# Nanobody design against a periplasmic heavy metal sensor

The target is the periplasmic heavy metal sensor of Salinimicrobium catena: MKPTKKLKLIFFTLFTLFTGSMAFSQAVGQPEPTRDLEMQVGREVARWEDELSLRAKQAALMERKYIEFALKREEVLKTDIPQETKIKQLVALKLQETRDMRDILTGPQYERYLELLEAEADE

The starting nanobody, numbered sequentially along its chain: QVQLQESGGGLVQAGGSLRLSCAASEHTSRFLAMGWFRQAPGKEREFVAAILKDGGNTYYADSVKGRFTISRDNAKRTQYLQMSSLKPEDTAVYYCAAIELIRGRGLLDLVIYWGQGTQVTVSS

Predicted starting complex, target first:
């Protein structure tokens, strides 16, 4: 199932707004990932590798992105800021993570990725 | 297996009021936030309103501030959007959304659930 032109534009608009807010936080160096996080991401990417038939380079790039976004989500949760700001930032991170997968996956793989994300949410 | 079902849409005259409901198959305290988006023909889906888990903090798009009120009844697993002083520009399909932070498959992830939408039409 391909996103419609309207759906793509909606994601672009929301992404632009949230990306602007997050660009400010990109200036700070990220903490080192824990071994536990690396293992968790590795298991998740192995599942995606199986589901989407990823090439080795795609899997490596996806792993780096999942680690990057996991660290960003943890930083938002730890920061002493209003809960409404946390939620806005967490939503922005999710949309950005999803968009970044478009740059790693082929068109058919990305469509399948989105389908599987929706199926998991309905479980 | 979260399911969201909107209701309460319909035809209303400008200046009128309408209350949308969104029933969730799961307890609403589970979600970080719930909210509403809308999409008019030929336009992008846009944010309308949100209510946070703590039940006190709400957000509104500038275009609806002062006219719309979002609320939640946890016992009924339902959120509501009270729309007042409706304008023809409010005509759209309204979508319920719920946002959850989960530890699915070993990772902490943010999941967004969508309803199927309910039509609101405001005649001039």

All structures and effects on binding here are computed predictions, not measurements.

## Trial 1: L108F

Is L108F predicted to compromise binding relative to the template, the best design so far?

Result: Yes, it compromises predicted binding, so the starting design remains the template. Binder L108, in CDR3, hydrogen-bonds through its backbone to target R73. With phenylalanine, no reliable complex emerges. The ring may fit poorly, but there are no contacts to confirm this.

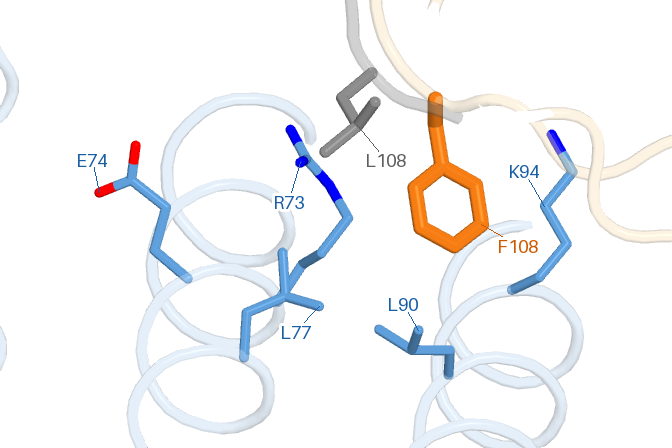
L108F near target R73, E74 and L77, with the old side chain gray, the new one orange and target residues blue. Dashes in these pictures mark polar contacts in a single prediction; a bond that most other predictions lack is treated as absent in the text.

## Trial 2: L110G

What is the expected binding outcome of L110G?

Result: Probably diminished binding, and the template stays. Binder L110, in CDR3, rests against target L90, V91 and K94. Glycine leaves the binding mode uncertain, plausibly because it removes the side chain covering this largely hydrophobic patch.

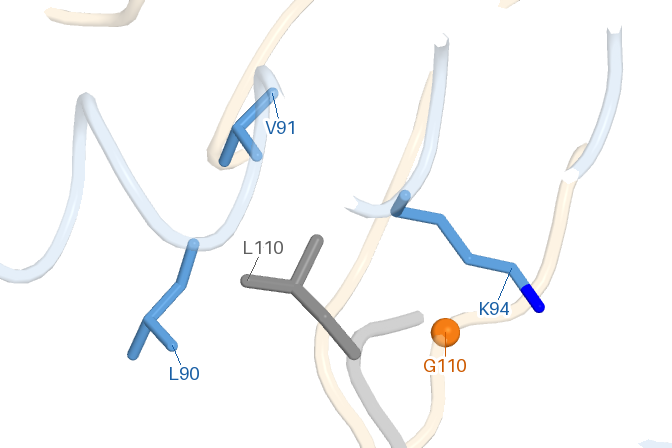
L110G beside target L90, V91 and K94.

## Trial 3: D54K/N57S

Would you expect D54K/N57S to make the binder stick better to the target?

Result: No, predicted binding stays roughly where it was, and neither replacement is kept. Neither CDR2 residue has a consistent target contact in the template. The binder shifts, but K54 only grazes target Q83 and S57 finds no lasting partner, which fits the neutral outcome.

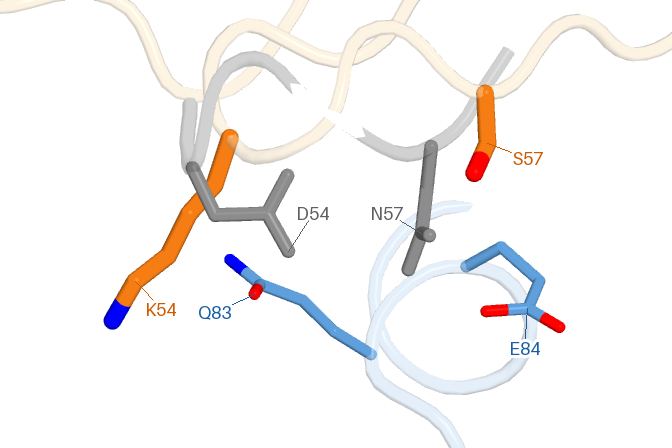
D54K/N57S near target Q83 and E84.

## Trial 4: Y59A

Going by the prediction, can I order Y59A without worrying about losing binding?

Result: Yes, predicted binding improves greatly, and this becomes the template. Tyrosine and alanine at this CDR2 position both touch target E84, but the binder settles differently with alanine. Its framework gains contacts: F37 meets target L95, while binder E44 lies against target R99 and forms a salt bridge with target R102. The bulky tyrosine may have been obstructing this arrangement.

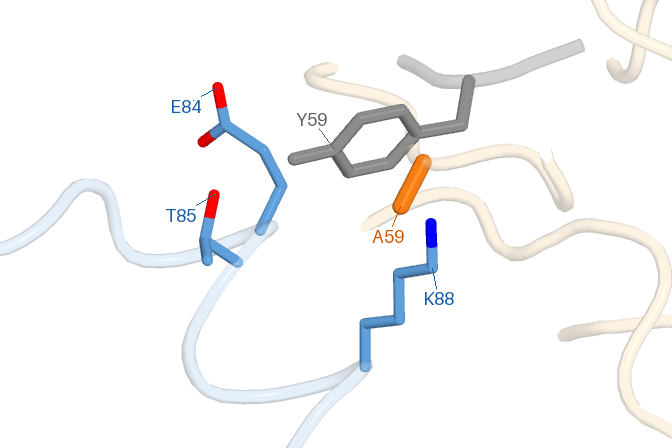
Y59A beside target E84, T85 and K88.

## Trial 5: N57K/L107D/L108Y

Does predicted binding rise after N57K/L107D/L108Y?

Result: No, it falls, and the template stays. Binder N57 hydrogen-bonds to target E84 in the template, whereas lysine keeps only the packing. In CDR3, L107D trades contact with target Q40 for a position near the like-charged E74. Y108 keeps the backbone bond to target R73 and adds contact with L77. The binder also shifts, losing the salt bridge from its D62 to target K88. Lost polar bonds and charge repulsion could both contribute.

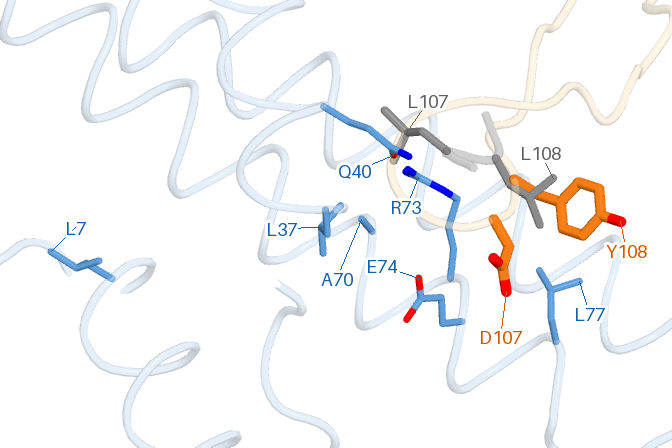
L107D and L108Y near target Q40, R73, E74 and L77.

## Trial 6: D54K/I102R

Is D54K/I102R predicted to compromise binding relative to the template?

Result: No, it is a predicted improvement, and both replacements enter the template. Binder position 54 has no lasting contact before or after. In CDR3, I102 has none either, but arginine brushes target E120 and A121. Salt bridges also appear from binder R105 to target E120 and from binder D109 to target R73. Added positive charge may suit the target's acidic C-terminal end, though neither replacement is tested alone.

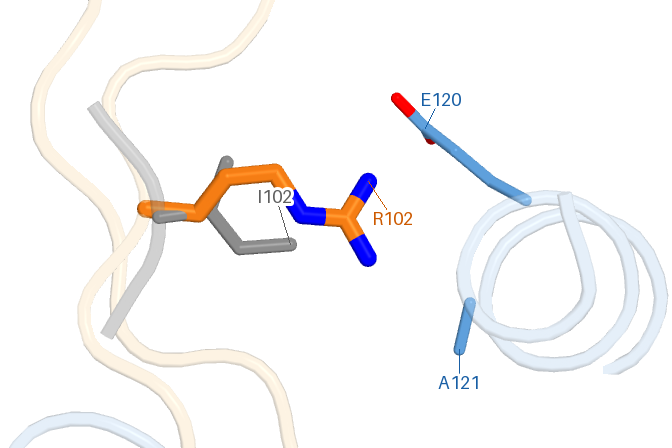
I102R near target E120 and A121.

## Trial 7: L32V/L110R

What is the expected binding outcome of L32V/L110R?

Result: Probably much diminished binding, so both are dropped. Binder L32, in CDR1, touches target I87, while L110 covers target L90, V91 and K94 and forms a backbone hydrogen bond with K94. The variant cannot be placed with confidence. Arginine would bring positive charge to a hydrophobic patch beside a lysine, a likely problem, although the shorter valine may also matter.

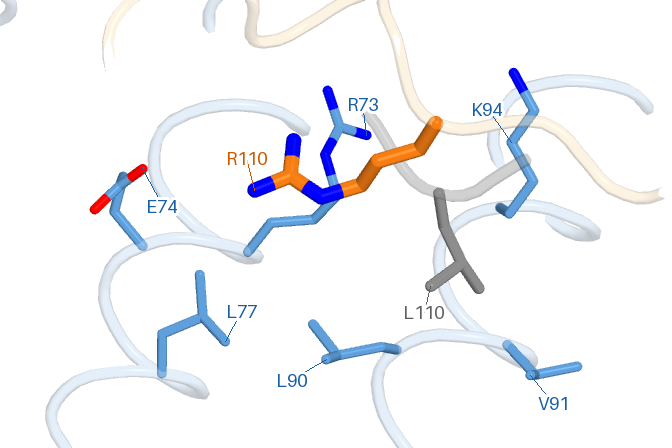
L110R near target R73, L90, V91 and K94.

## Trial 8: L52G/R105S

Would you expect L52G/R105S to make the binder stick better?

Result: No, predicted binding is far worse, and the template stays. Binder L52, in CDR2, lies against target Q83, E84 and I87, and glycine gives up these contacts. In CDR3, R105S loses the salt bridge to target E120 and the packing against R47, leaving a faint touch on R43. Framework contacts with target V91, L95 and R99 also disappear. Trimming side chains in separate loops seems to loosen the wider interface.

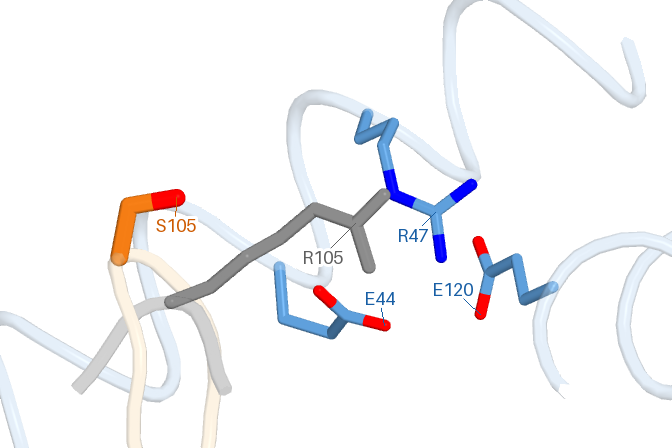
R105S near target E44, R47 and E120.

## Trial 9: L108P

Going by the prediction, can I order L108P without worrying about losing binding?

Result: No, binding likely drops, so leucine stays. Proline preserves the backbone hydrogen bond to target R73, and binder A33 gains contact with target I87. However, neighboring binder D109 loses its salt bridge to R73. Proline may constrain the loop unfavorably, but that lost bridge is only a tentative explanation.

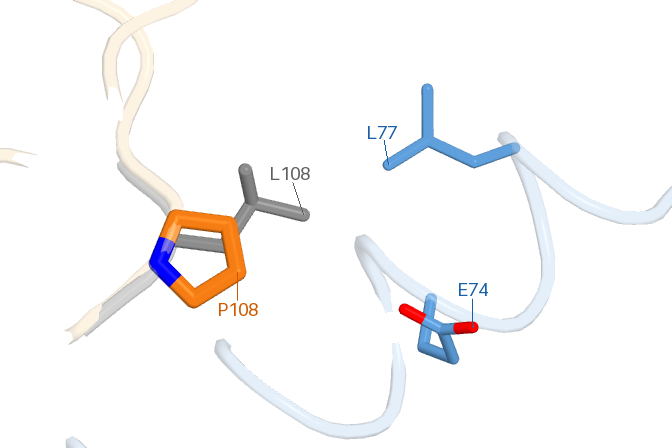
L108P beside target E74 and L77.

## Trial 10: L52V/T58Q

Does predicted binding rise after L52V/T58Q?

Result: No, it stays about flat, and the template is unchanged. Valine at binder position 52 keeps leucine's contacts with target Q83, E84 and I87. Position 58, also in CDR2, only skims target E84 as either residue. As in trial 9, binder A33 gains target I87 and binder D109 loses its bridge to target R73, so those changes alone are unlikely to explain the cost of proline.

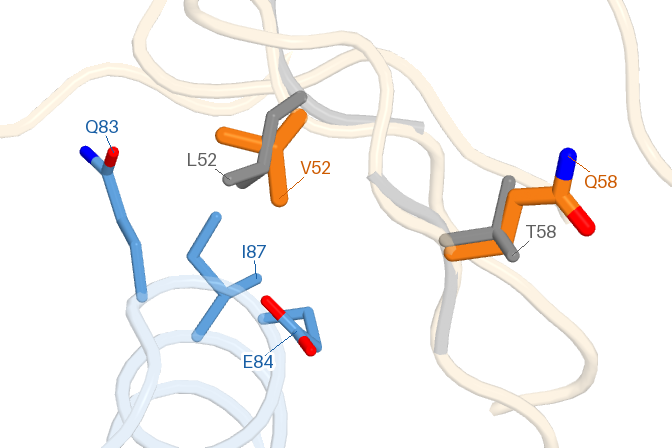
L52V/T58Q beside target Q83, E84 and I87.

## Trial 11: L52I/L108D

Is L52I/L108D predicted to compromise binding relative to the template?

Result: Yes, it severely compromises predicted binding, and neither is kept. Binder I52 retains the contacts with target Q83, E84 and I87. D108 retains the backbone bond to target R73 but puts a negative charge near target E74, and framework F47 loses target V91. Repulsion makes aspartate the likelier cause, although this pair cannot establish that.

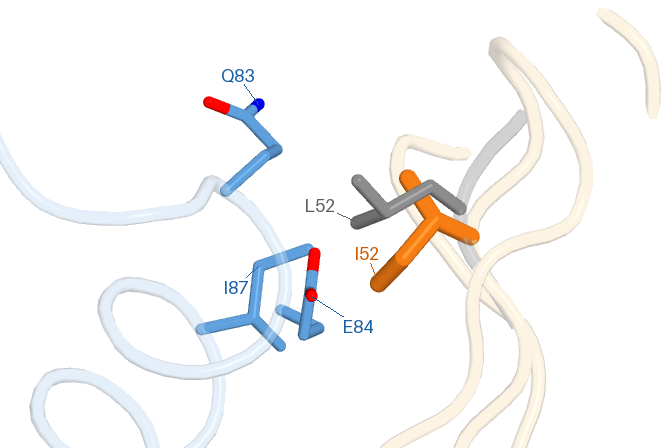
L52I beside target Q83, E84 and I87.

## Trial 12: N57S/G104L

What is the expected binding outcome of N57S/G104L?

Result: Probably improved binding, and both join the template. Binder S57 preserves asparagine's hydrogen bond and packing with target E84. In CDR3, G104 has no regular partner, whereas leucine lightly touches target E120. Binder R102 now hydrogen-bonds to the backbone of target A121, and binder R105 forms a salt bridge with target E44, although the bridge from binder D109 to target R73 goes. The pair may seat CDR3 better.

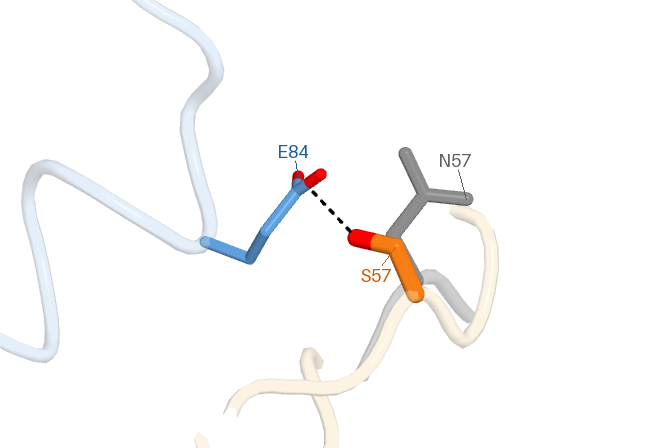
N57S beside target E84.

## Trial 13: L32M/S57G/L110D

Would you expect L32M/S57G/L110D to make the binder stick better?

Result: No, predicted binding is much worse, and the template stays. Binder M32 still touches target I87, but G57 loses serine's hydrogen bond and packing with target E84. D110 gains a salt bridge to target R73 while giving up leucine's contact with V91 and backbone bond to K94. Framework F47 also loses V91. The new charge pairing apparently cannot make up for the lost packing and hydrogen bonds.

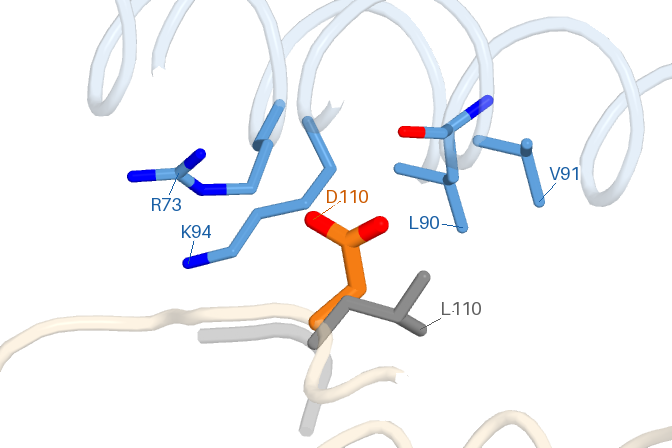
L110D among target R73, L90, V91 and K94.

## Trial 14: A59F/L108P

Going by the prediction, can I order A59F/L108P without worrying about losing binding?

Result: No, binding likely drops sharply, so both are discarded. Binder F59 reaches target K88 as well as E84, and P108 adds target L77 while keeping its backbone bond to R73. Yet binder F47 loses target K88 and V91, and binder L52 loses target E84. A ring at 59 may displace its neighbors, consistent with trial 4, but proline is already unfavorable alone in trial 9.

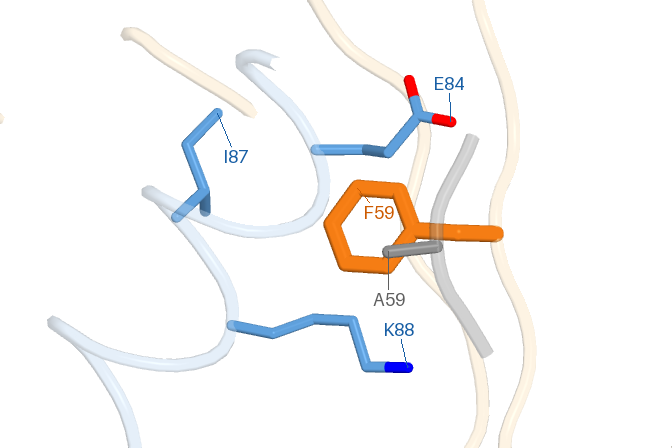
A59F beside target E84, I87 and K88.

## Trial 15: G106I/L110G/Y113A

Does predicted binding rise after G106I/L110G/Y113A?

Result: No, it falls steeply, and the template stays. In the template's CDR3, G106 grazes target Q40, L110 covers target L90, V91 and K94, and Y113 rests on target A121 and hydrogen-bonds to its backbone. The variant yields no dependable complex. L110G is unfavorable alone in trial 2, and removing the tyrosine ring may add to the cost.

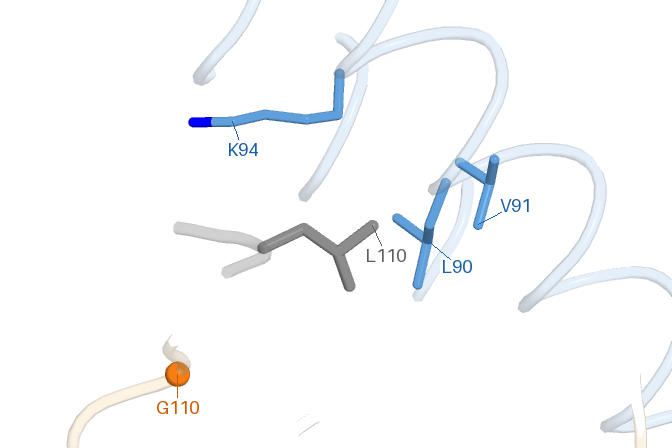
L110G beside target L90, V91 and K94, with the variant superimposed on the template's pose.

## Trial 16: L101F

Is L101F predicted to compromise binding relative to the template?

Result: Yes, it compromises predicted binding, so leucine stays. Binder L101, in CDR3, touches target L77, and phenylalanine extends this contact to L90. Binder D109 regains its bridge to target R73, but binder L110 loses its backbone bond to target K94. The larger ring may disturb the loop, though the contacts do not settle the cause.

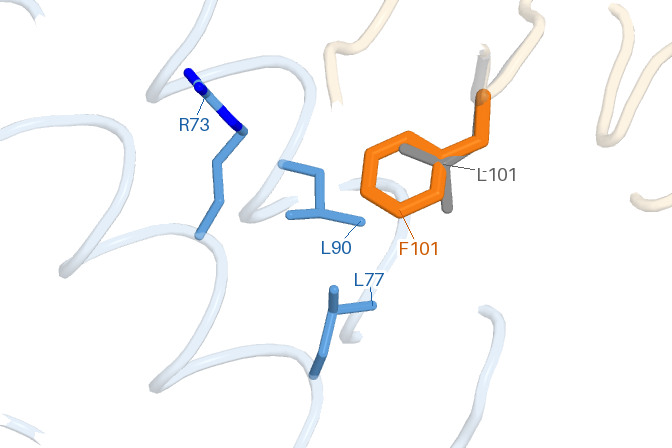
L101F among target R73, L77 and L90.

## Trial 17: L32Y/L52D/I99L

What is the expected binding outcome of L32Y/L52D/I99L?

Result: Probably improved binding, and all three enter the template. Binder Y32 keeps leucine's contact with target I87, reaches L90 and hydrogen-bonds to Q83. D52 retains Q83 but lets go of E84 and I87. At CDR3 position 99, light contact with target I87 and V91 narrows to V91. Binder L104 gains target A121, while the bond from binder S57 to target E84 is among the losses. Tyrosine's ring and hydroxyl seem suited to this mixed surface, but its contribution is not isolated.

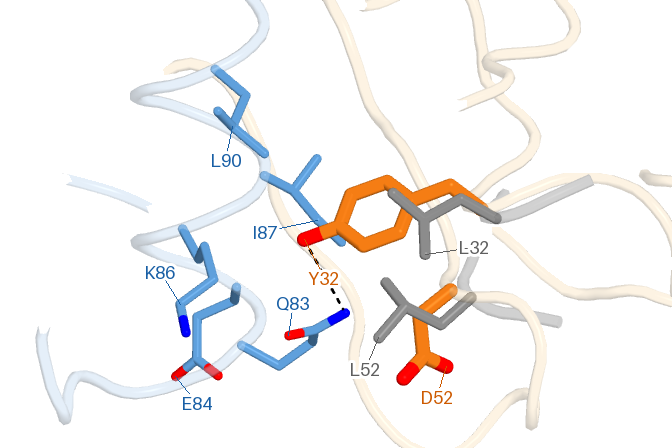
L32Y and L52D near target Q83, E84, I87 and L90.

## Trial 18: Y32L/R102G

Would you expect Y32L/R102G to make the binder stick better?

Result: No, predicted binding is worse, and the template stays. Leucine at binder position 32 loses the hydrogen bond to target Q83 and only brushes Q83, I87 and L90. Binder R102G removes the hydrogen bond to the backbone of target A121. New contacts elsewhere, with target R73, L77 and L117, evidently do not compensate, and either replacement could be responsible.

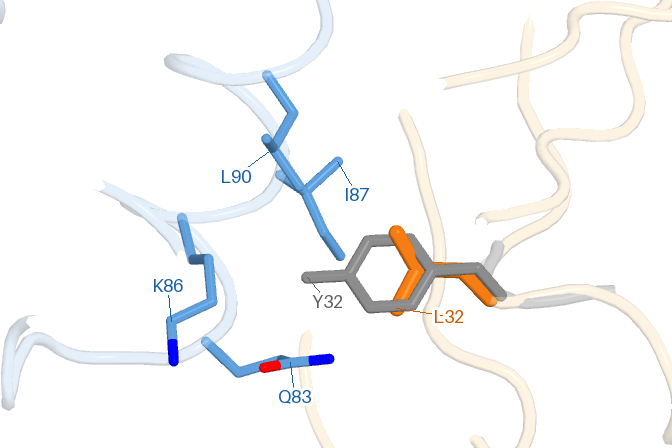
Y32L near target Q83, K86, I87 and L90.

## The best design and what the target wants

The best design comes from trial 17 and carries L32Y/L52D/D54K/N57S/Y59A/I99L/I102R/G104L. It has a confidently modelled interface and is predicted to bind far better than the start.

Its sequence: QVQLQESGGGLVQAGGSLRLSCAASEHTSRFYAMGWFRQAPGKEREFVAAIDKKGGSTAYADSVKGRFTISRDNAKRTQYLQMSSLKPEDTAVYYCAALELRRLRGLLDLVIYWGQGTQVTVSS

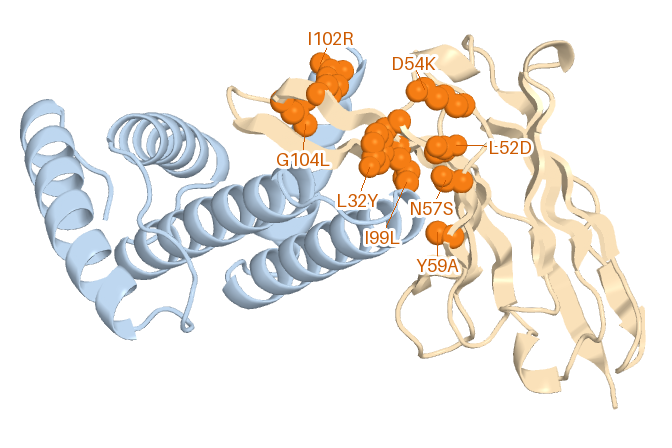
The final complex, with the target pale blue, the binder pale orange and side chains that differ from the start as orange spheres.

The predictions favor hydrophobic cover for target I87, L90, V91 and L95, supplied by binder Y32, L110 and framework F37 and F47. A small residue at binder position 59 appears to let the framework engage, and Y59A is the only improvement traced to a single replacement.

Around this core, they favor polar and charged partners. Binder Y32 hydrogen-bonds to target Q83, and binder E44, D62 and D109 pair with target R102, K88 and K94, respectively. Binder R105 pairs with target E44 and E51. Binder R102, L104 and Y113 gather around target A121, while binder L107 rests on target Q40, V41 and Y66. Binder position 52 appears more tolerant, accepting valine or aspartate in combination with other replacements.

The predictions favor keeping leucine at binder positions 101, 108 and 110. They disfavor phenylalanine at 101, an aromatic ring or proline at 108, and glycine at 110. From combined replacements, they also caution against bulk at 59, charge at 110, acidic residues at 107 or 108 near target E74, and trimming the arginines at 102 and 105.